The target is a ribosomal-protein-alanine N-acetyltransferase from Bacteroidota, or possibly one domain of it. Its site combines a strand, the helical stretch preceding it, and nearby helices and loops.

Target sequence: MNALPESLLPLAFPELRTERLLLRRFQPSDLENVFRGLSHPDVINYYGVNYTSLEDTQTQLDWFWENERRQTGIWWAVCSADNQLFYGAGGLSSISLAHKKAEIGFWLLPEYWGQGIMPEAMPLIFGYAFGPLGLHRIEGLVETENEICKKAVRKLHFTHEGTMVDCEIKNGRYISLDIFAKLNDAR

Starting minibinder, 92 residues: MTIEEAARILRERFSDIFRRAARLFRERHGRDDPHAVSQLLYAIDRGDGIEFQLQFWFFVIDDGDITEFYEYYLTVRVRDDDVEIEDFRELR

Here is the predicted structure of the unmutated complex.
């Protein structure tokens, strides 16, 4: 059933849509926009990776495609419905079908903050995770000092479950992560 | 026409296909602004056109929470430059 000609594989990737958004597979042409986001001081302040050159940013695209190939994650380019504007990225990583859970990540280019894109796009990713993937639990790990992200995930009805104190080293300093989770309680 | 030619046409017109599928969903369920996942399952050369079957999951989202799921199959036939929805069937 899933043996499609190579020309059809882009359509076989699950695309997520609302009236104004398209979440699609990353393409090589997204490299510059990914670099803009993951080199921007306001984006990378609390994000787990950053890049200092366009060339090194290829590692991010390779990571998206490798996770897709291994079925350990799936990430989308968050775009306007007509695919003319690139807003950011969102996706699932550390997918465990055995435990029916995954971790979620999301970022937007700062010029698109405050336009309701995140609260519209994130539920599409929840829908994919809880529907087609059959997951039960989505986890968000948020640096304790990232109050903007914590406010956003609370508005999306994530529950705070605890704090992992000094659980990572980032730029030579210990950081703590708050654990947020959203459970599949759809009827 | 070849499956590859038909796929190109389907991709070019997919936003319209989505809007038509969303409209059919709204008409059946009375729910506005459904969110959807779409994924191509297969393509078949039928002689007089290429048939594509897509899976659509529609979600109803209320205040950030998903309250309803609907699983649909959409059958689209591409003939020359025409794209027709031939079937829109709920799995359940």
């Amino acid at each position: 059933m899933n043996a499609l000609p190579e020309s059809l594989l882009p359509l076989a990737f699950p695309e997520l849509r609302t009236e104004r958004l398209l979440l699609r597979r990353f393409q090589p042409s997204d490299l510059e926009n990914v670099f803009r986001g993951l080199s921007h001081p306001d984006v990378i302040n609390y994000y787990g990776v950053n890049y200092t050159s366009l060339e090194d940013t290829q590692t991010q695209l390779d990571w998206f495609w490798e996770n897709e190939r291994r079925q350990t994650g799936i990430w989308w380019a968050v775009c306007s419905a007509d695919n003319q504007l690139f807003y950011g990225a969102g996706g699932l990583s550390s997918i465990s079908l055995a435990h029916k859970k995954a971790e979620i990540g999301f970022w937007l280019l700062p010029e698109y903050w405050g336009q309701g894109i995140m609260p519209e796009a994130m539920p599409l990713i929840f829908g994919y995770a809880f529907g087609p993937l059959g997951l039960h639990r989505i986890e968000g790990l948020v640096e304790t000092e990232n109050e903007i992200c914590k406010k956003a995930v609370r508005k999306l009805h994530f529950t705070h479950e605890g704090t992992m104190v000094d659980c990572e080293i980032k730029n030579g300093r210990y950081i703590s992560l708050d654990i947020f989770a959203k459970l599949n309680d759809a009827r | 026409m070849t499956i590859e030619e038909a796929a190109r046409i389907l991709r070019e017109r997919f936003s319209d296909i989505f809007r038509r599928a969303a409209r059919l969903f709204r008409e059946r369920h009375g729910r506005d602004d459904p969110h959807a996942v779409s994924q191509l399952l297969y393509a078949i050369d039928r002689g007089d056109g290429i048939e594509f079957q897509l899976q659509f999951w529609f979600f109803v989202i209320d205040d950030g929470d998903i309250t309803e799921f609907y699983e649909y199959y959409l059958t689209v036939r591409v003939r020359d430059d025409d794209v027709e929805i031939e079937d829109f069937r709920e799995l359940r």

The binder's first strand pairs with target E15 and R17, its first helix lies by target S7, L8 and L11, and its next strands reach target P123 to P132 and H157. All structures and binding effects here are computed, not measured. Each variant is built on and compared with the template, the best design so far. Mutated positions are always the binder's.

The first variant changes F to L at position 69, in the third strand, where the ring rests on target G131. It is thought to leave the binder about as able to bind. Leucine makes no steady contact, suggesting that the ring contributes little. The template keeps F69.

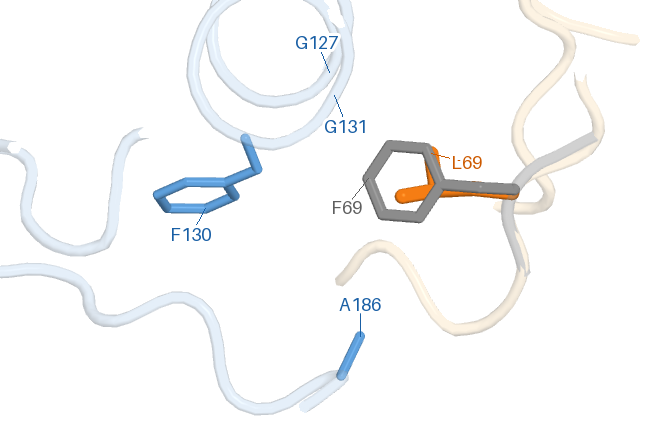
F to L at position 69 near target F130 and G131, with the old side chain gray, the new orange and target residues blue. Throughout, dashed lines are the polar contacts of just the one model drawn; only those that persist from model to model count as bonds in the text.

Next come L to F at position 40, L to P at 41 and W to F at 57. In the first strand, L40 sits against target L4, L8 and L11 and bonds to the L11 backbone, while L41 grazes target M1 and L4. W57, in the second strand, covers target G131 and P132. With these mutations, the binder is predicted to bind more loosely. F40 touches only target A12, the backbone bond disappears, and F57 retains only target P132. Proline suits strands poorly and may contribute, but no mutation is isolated. The template stands.

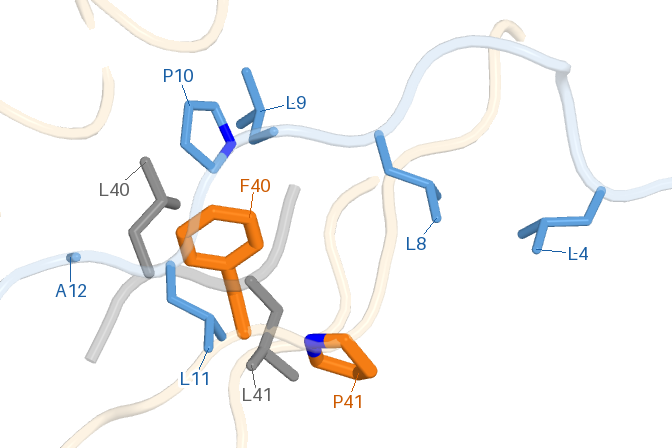
L to F at position 40 and L to P at 41, beside target L4, L8, L11 and A12.

Another variant changes the same leucines, L to E at position 40 and L to F at 41, plus F to L at 59, a second-strand residue lying on target G127. Versus the template, it is probably the weaker binder. F41 reaches target L8, L11 and A12, and L59 keeps target G127, but E40 holds no steady contact. A charge plausibly suits this leucine patch badly, though the blame may be shared. All three are dropped.

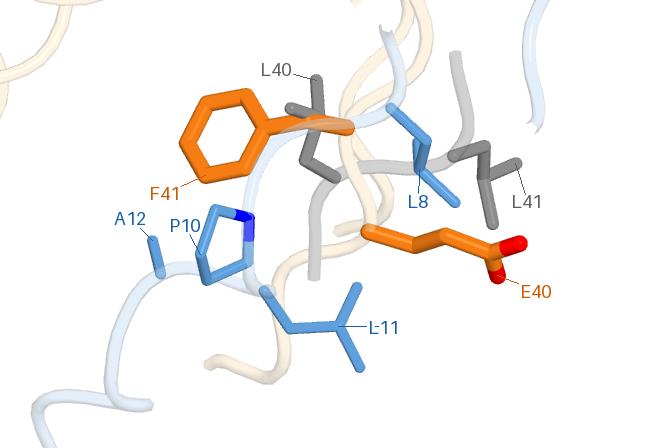
L to E at position 40 and L to F at 41 near target L8, L11 and A12, with the old binder overlaid on the new pose.

Further along the first strand is Y to A at position 42, where tyrosine only brushes target L4. As a result, predicted affinity increases. Alanine just skims target N2 and L4, and binder L40 loses touch with target L8, so the contacts do not explain the gain. A42 enters the template.

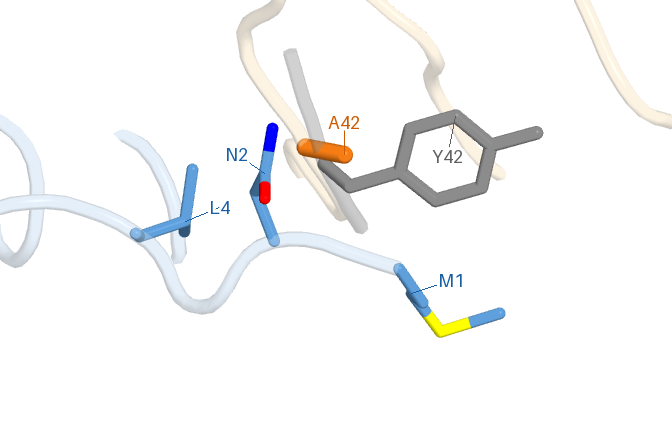
Y to A at position 42, near target M1, N2 and L4.

In the first helix, F to R at position 14 replaces a ring lying against target R17. This renders the modelled binder stickier toward the target. Arginine lies along target E15 and forms a salt bridge with it, while binder L40 regains target L8. Pairing with an acidic neighbour likely offers more than the ring did. R14 is carried forward.

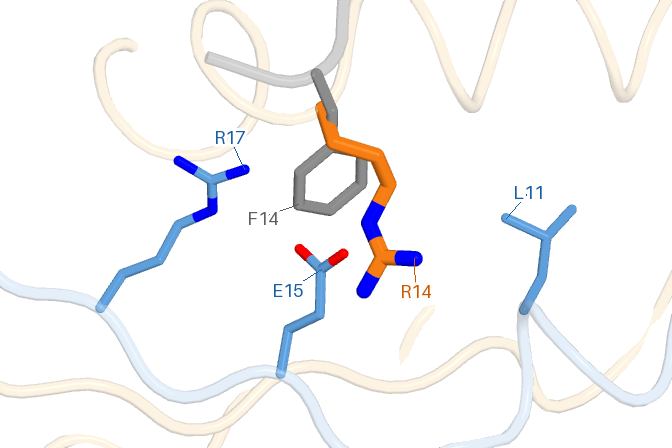
F to R at position 14, with target L11, E15 and R17.

A to K at position 43 alters a first-strand residue in faint contact with target L4 and L8. The variant is thought to be far less able to bind. No reliable pose emerges, so any explanation is tentative, but a long, charged side chain may not fit beside those leucines. A43 stays.

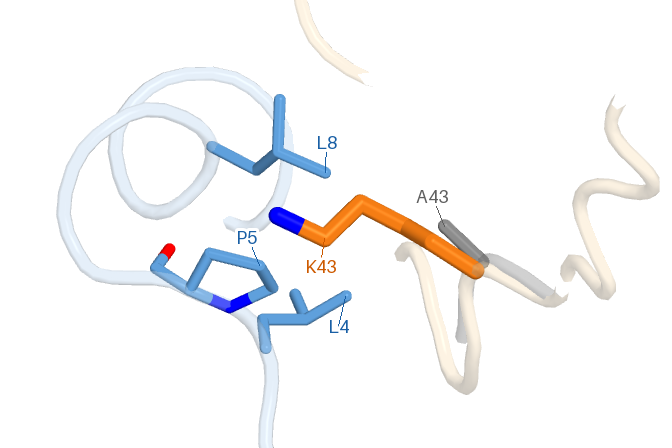
A to K at position 43 near target L4, P5 and L8, with the variant overlaid on the earlier pose.

D to N at position 65 concerns a third-strand aspartate that hydrogen-bonds to target H157 and forms a salt bridge with target K182. With asparagine in place, the binder is expected to bind more loosely. N65 hydrogen-bonds to both, but the salt bridge is gone and binder D63 leaves target H157. Since the shapes are so similar, the negative charge probably matters. D65 is retained.

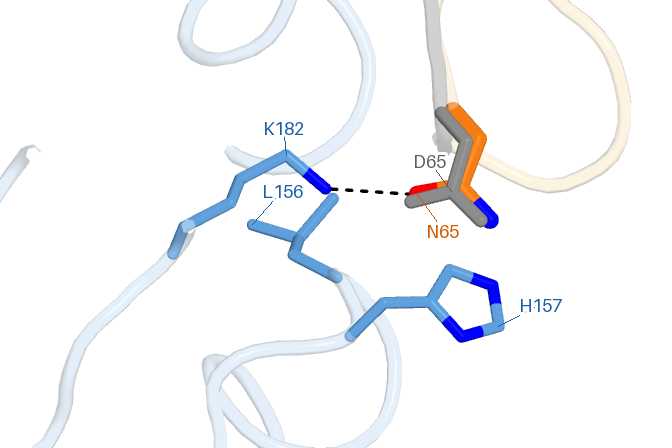
D to N at position 65, with target L156, H157 and K182.

Back in the first helix, L to P at position 10 replaces a residue that scarcely meets target L11. Versus the template, this is probably a much weaker binder. The pose shifts, and binder I3, E4 and R11 lose their partners, target L8, S7 and L11. Proline cannot donate a helical backbone hydrogen bond, so it likely distorts the helix. L10 remains.

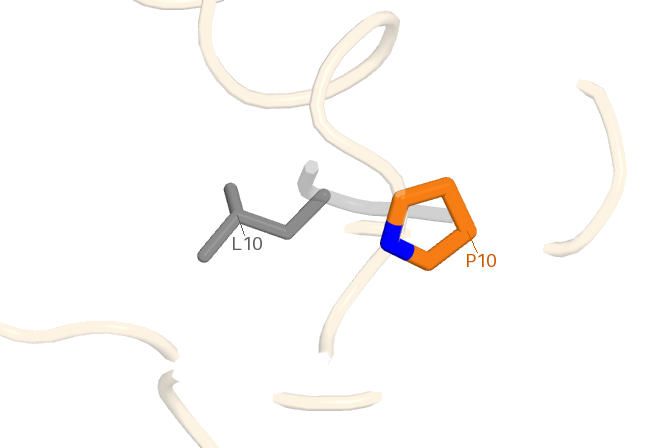
L to P at position 10, with the old binder overlaid on the new pose and no target residue near enough to draw.

A turn earlier, A to N at position 7 changes a residue lightly touching target L8 and L11. Computed affinity decreases sharply. Asparagine presses against both leucines, while binder L40 loses target L4. Closer contact need not help: a polar amide probably gives up water here without finding a bonding partner. The template keeps A7.

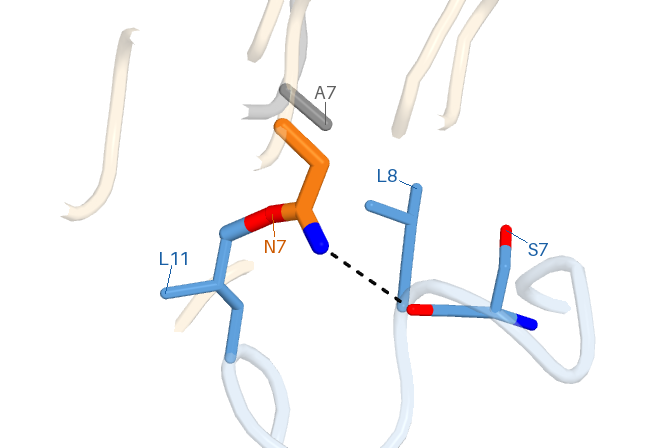
A to N at position 7, facing target S7, L8 and L11.

The next variant combines I to L at position 3, S to L at 15 and V to I at 37. In the first helix, I3 touches target L8 and S15 grazes target R17 and A81; in the first strand, V37 sits on target L16 and Y128. Together they make the binder stickier in the prediction. L3 adds target P5, L15 settles against target R17, A81 and D82, and I37 adds target G127 and P132. Binder R19 also gains a salt bridge to target E19. Fuller nonpolar packing is a likely reason, though no single mutation can take credit. All three join the template.

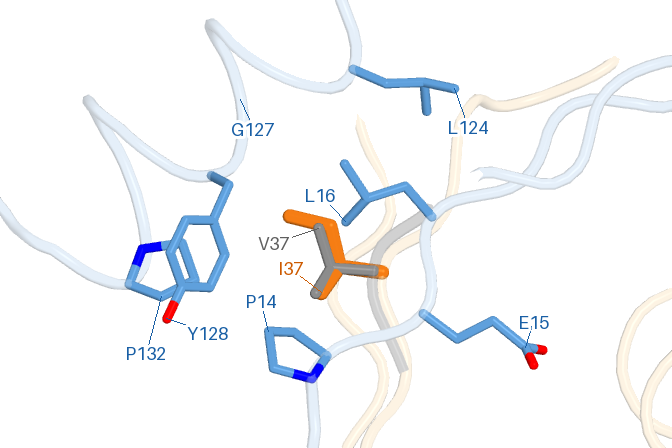
V to I at position 37, among target L16, G127, Y128 and P132.

Q to Y at position 39 replaces a first-strand glutamine that touches target A12 and P14 and hydrogen-bonds to the A12 backbone. The variant is thought to bind about equally well. Tyrosine keeps the packing without that bond, while binder D63 and G64 gain bonds to target H157 and K182, respectively. These shifts may offset each other. Q39 stays.

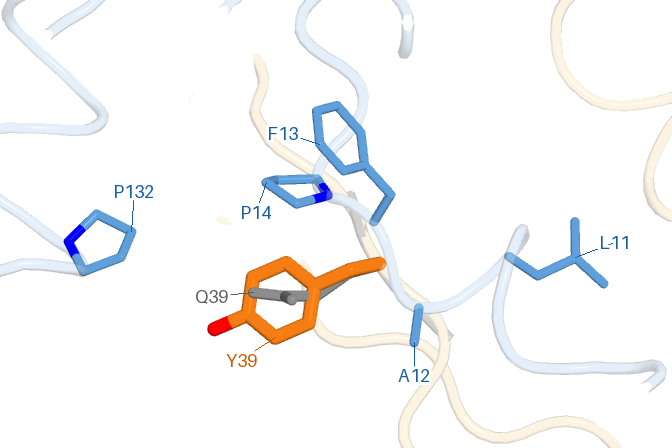
Q to Y at position 39, beside target A12 and P14.

Then come F to M at position 18, A to G at 36 and I to V at 37. Helix residue F18 lies on target R17 and T18, A36 pairs with the target R17 backbone, and I37 nestles among target L16, G127, Y128 and P132. With these in place, the binder is predicted to bind far more loosely. M18 loses target T18, and V37 trades target G127 and P132 for P14. G36 keeps its backbone bond, but its flexibility may loosen the strand, compounding the thinner packing. None is kept.

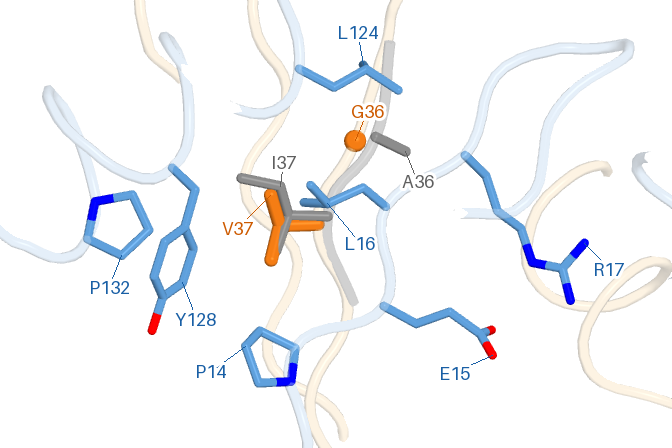
I to V at position 37 and A to G at 36, near target L16, R17, Y128 and P132.

Another combination is I to Y at position 37, W to F at 57 and D to Q at 63. I37 has the contacts just described, W57 rests on target P132, and loop residue D63 on target H157. Versus the template, it is probably much weaker. Y37 swaps target G127 for P14, F57 keeps target P132, and Q63 only skims target K155 and H157. Tyrosine may be too bulky here, but its effect cannot be separated from the others. The template is unchanged.

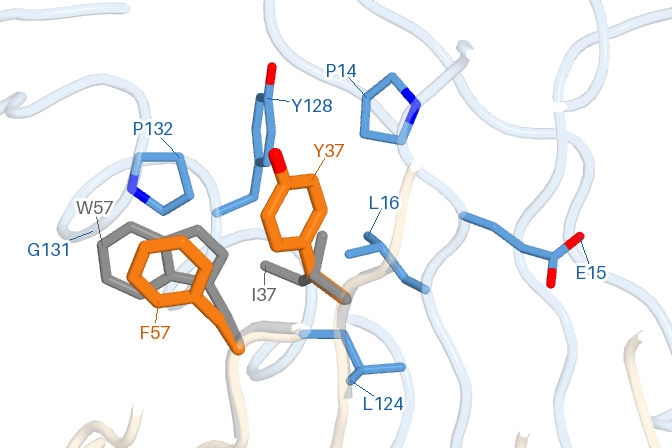
I to Y at position 37 and W to F at 57, near target P14, L16, Y128 and P132.

E to V at position 4, R to W at 14 and F to Y at 59 follow. E4 hydrogen-bonds to target S7, R14 pairs with target E15, and F59 covers target P123, L124 and G127. As a result of these mutations, predicted affinity falls steeply. V4 has no steady contact, W14 touches target L11 and hydrogen-bonds to E15 without a salt bridge, and Y59 bonds to the target G127 backbone but leaves P123 and L124. The new bonds apparently fail to repay the losses. All are discarded.

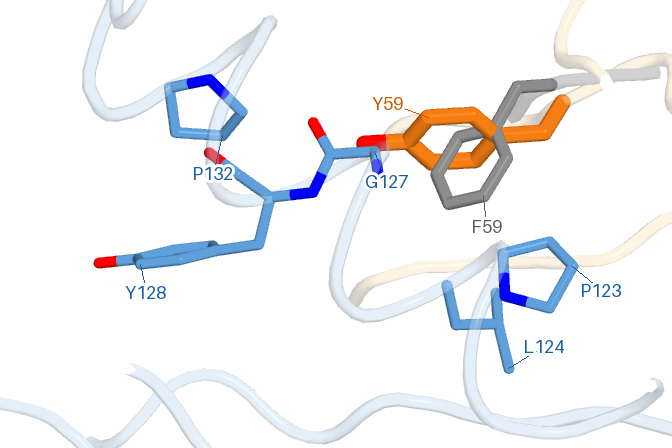
F to Y at position 59, over target P123, L124 and G127.

A further variant carries E to D at position 4, L to M at 15 and L to I at 40. The old residues contact target S7, target R17, A81 and D82, and the leucine patch, respectively. The combination renders the modelled binder far less sticky. D4 keeps its bond, but M15 loses target R17, and I40 loses target L8 and the L11 backbone bond. Binder R14 also nears target R17 and R24, where like charges may repel. Even conservative mutations seem able to spoil the fit together, and the template stands.

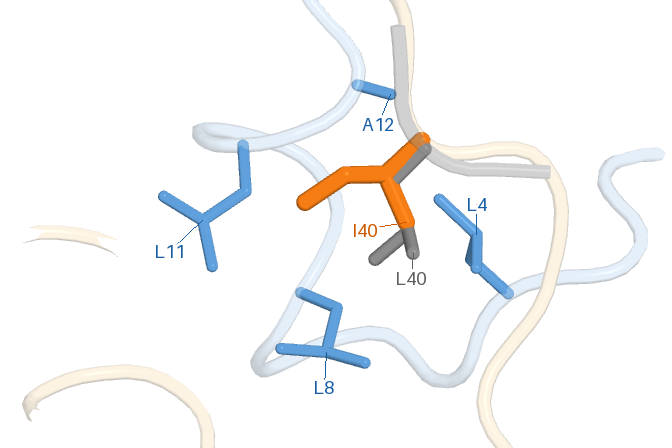
L to I at position 40, against target L4, L8, L11 and A12.

The best design overall carries L3, R14, L15, I37 and A42. It is predicted to bind far better than the start, with a confidently modelled interface.

Final sequence: MTLEEAARILRERRLDIFRRAARLFRERHGRDDPHAISQLLAAIDRGDGIEFQLQFWFFVIDDGDITEFYEYYLTVRVRDDDVEIEDFRELR

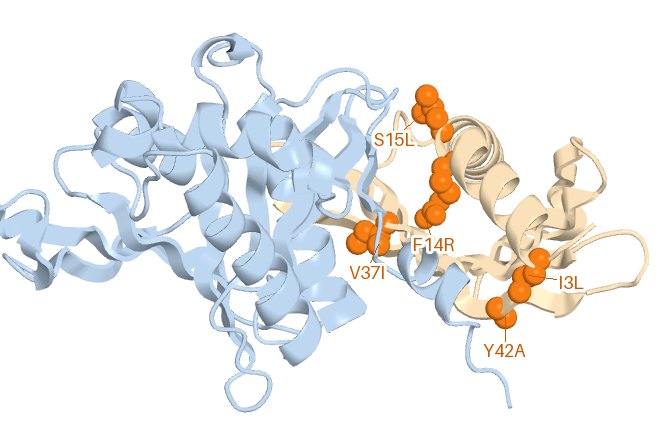
The final complex, with the target pale blue, the binder pale orange and side chains differing from the start as orange spheres.

For this target, the predictions favor a binder strand whose positions 36, 38 and 40 pair with the backbone of target R17, E15 and L11. They favor nonpolar packing around it: leucine at 40 and 3 by target L8, isoleucine at 37 by target Y128, leucine at 15 and phenylalanine at 18 by target R17, and phenylalanine at 59 by target G127. These preferences come from combined mutations, so each is less certain alone.

Single mutations support arginine at binder position 14 opposite target E15, aspartate at 65 opposite target K182, and alanine at 7, 42 and 43. Positions 39 and 69 tolerate the replacements tried. The predictions argue against proline in the first helix, larger polar or charged side chains facing the target's leucine patch, and loss of the charge at 65.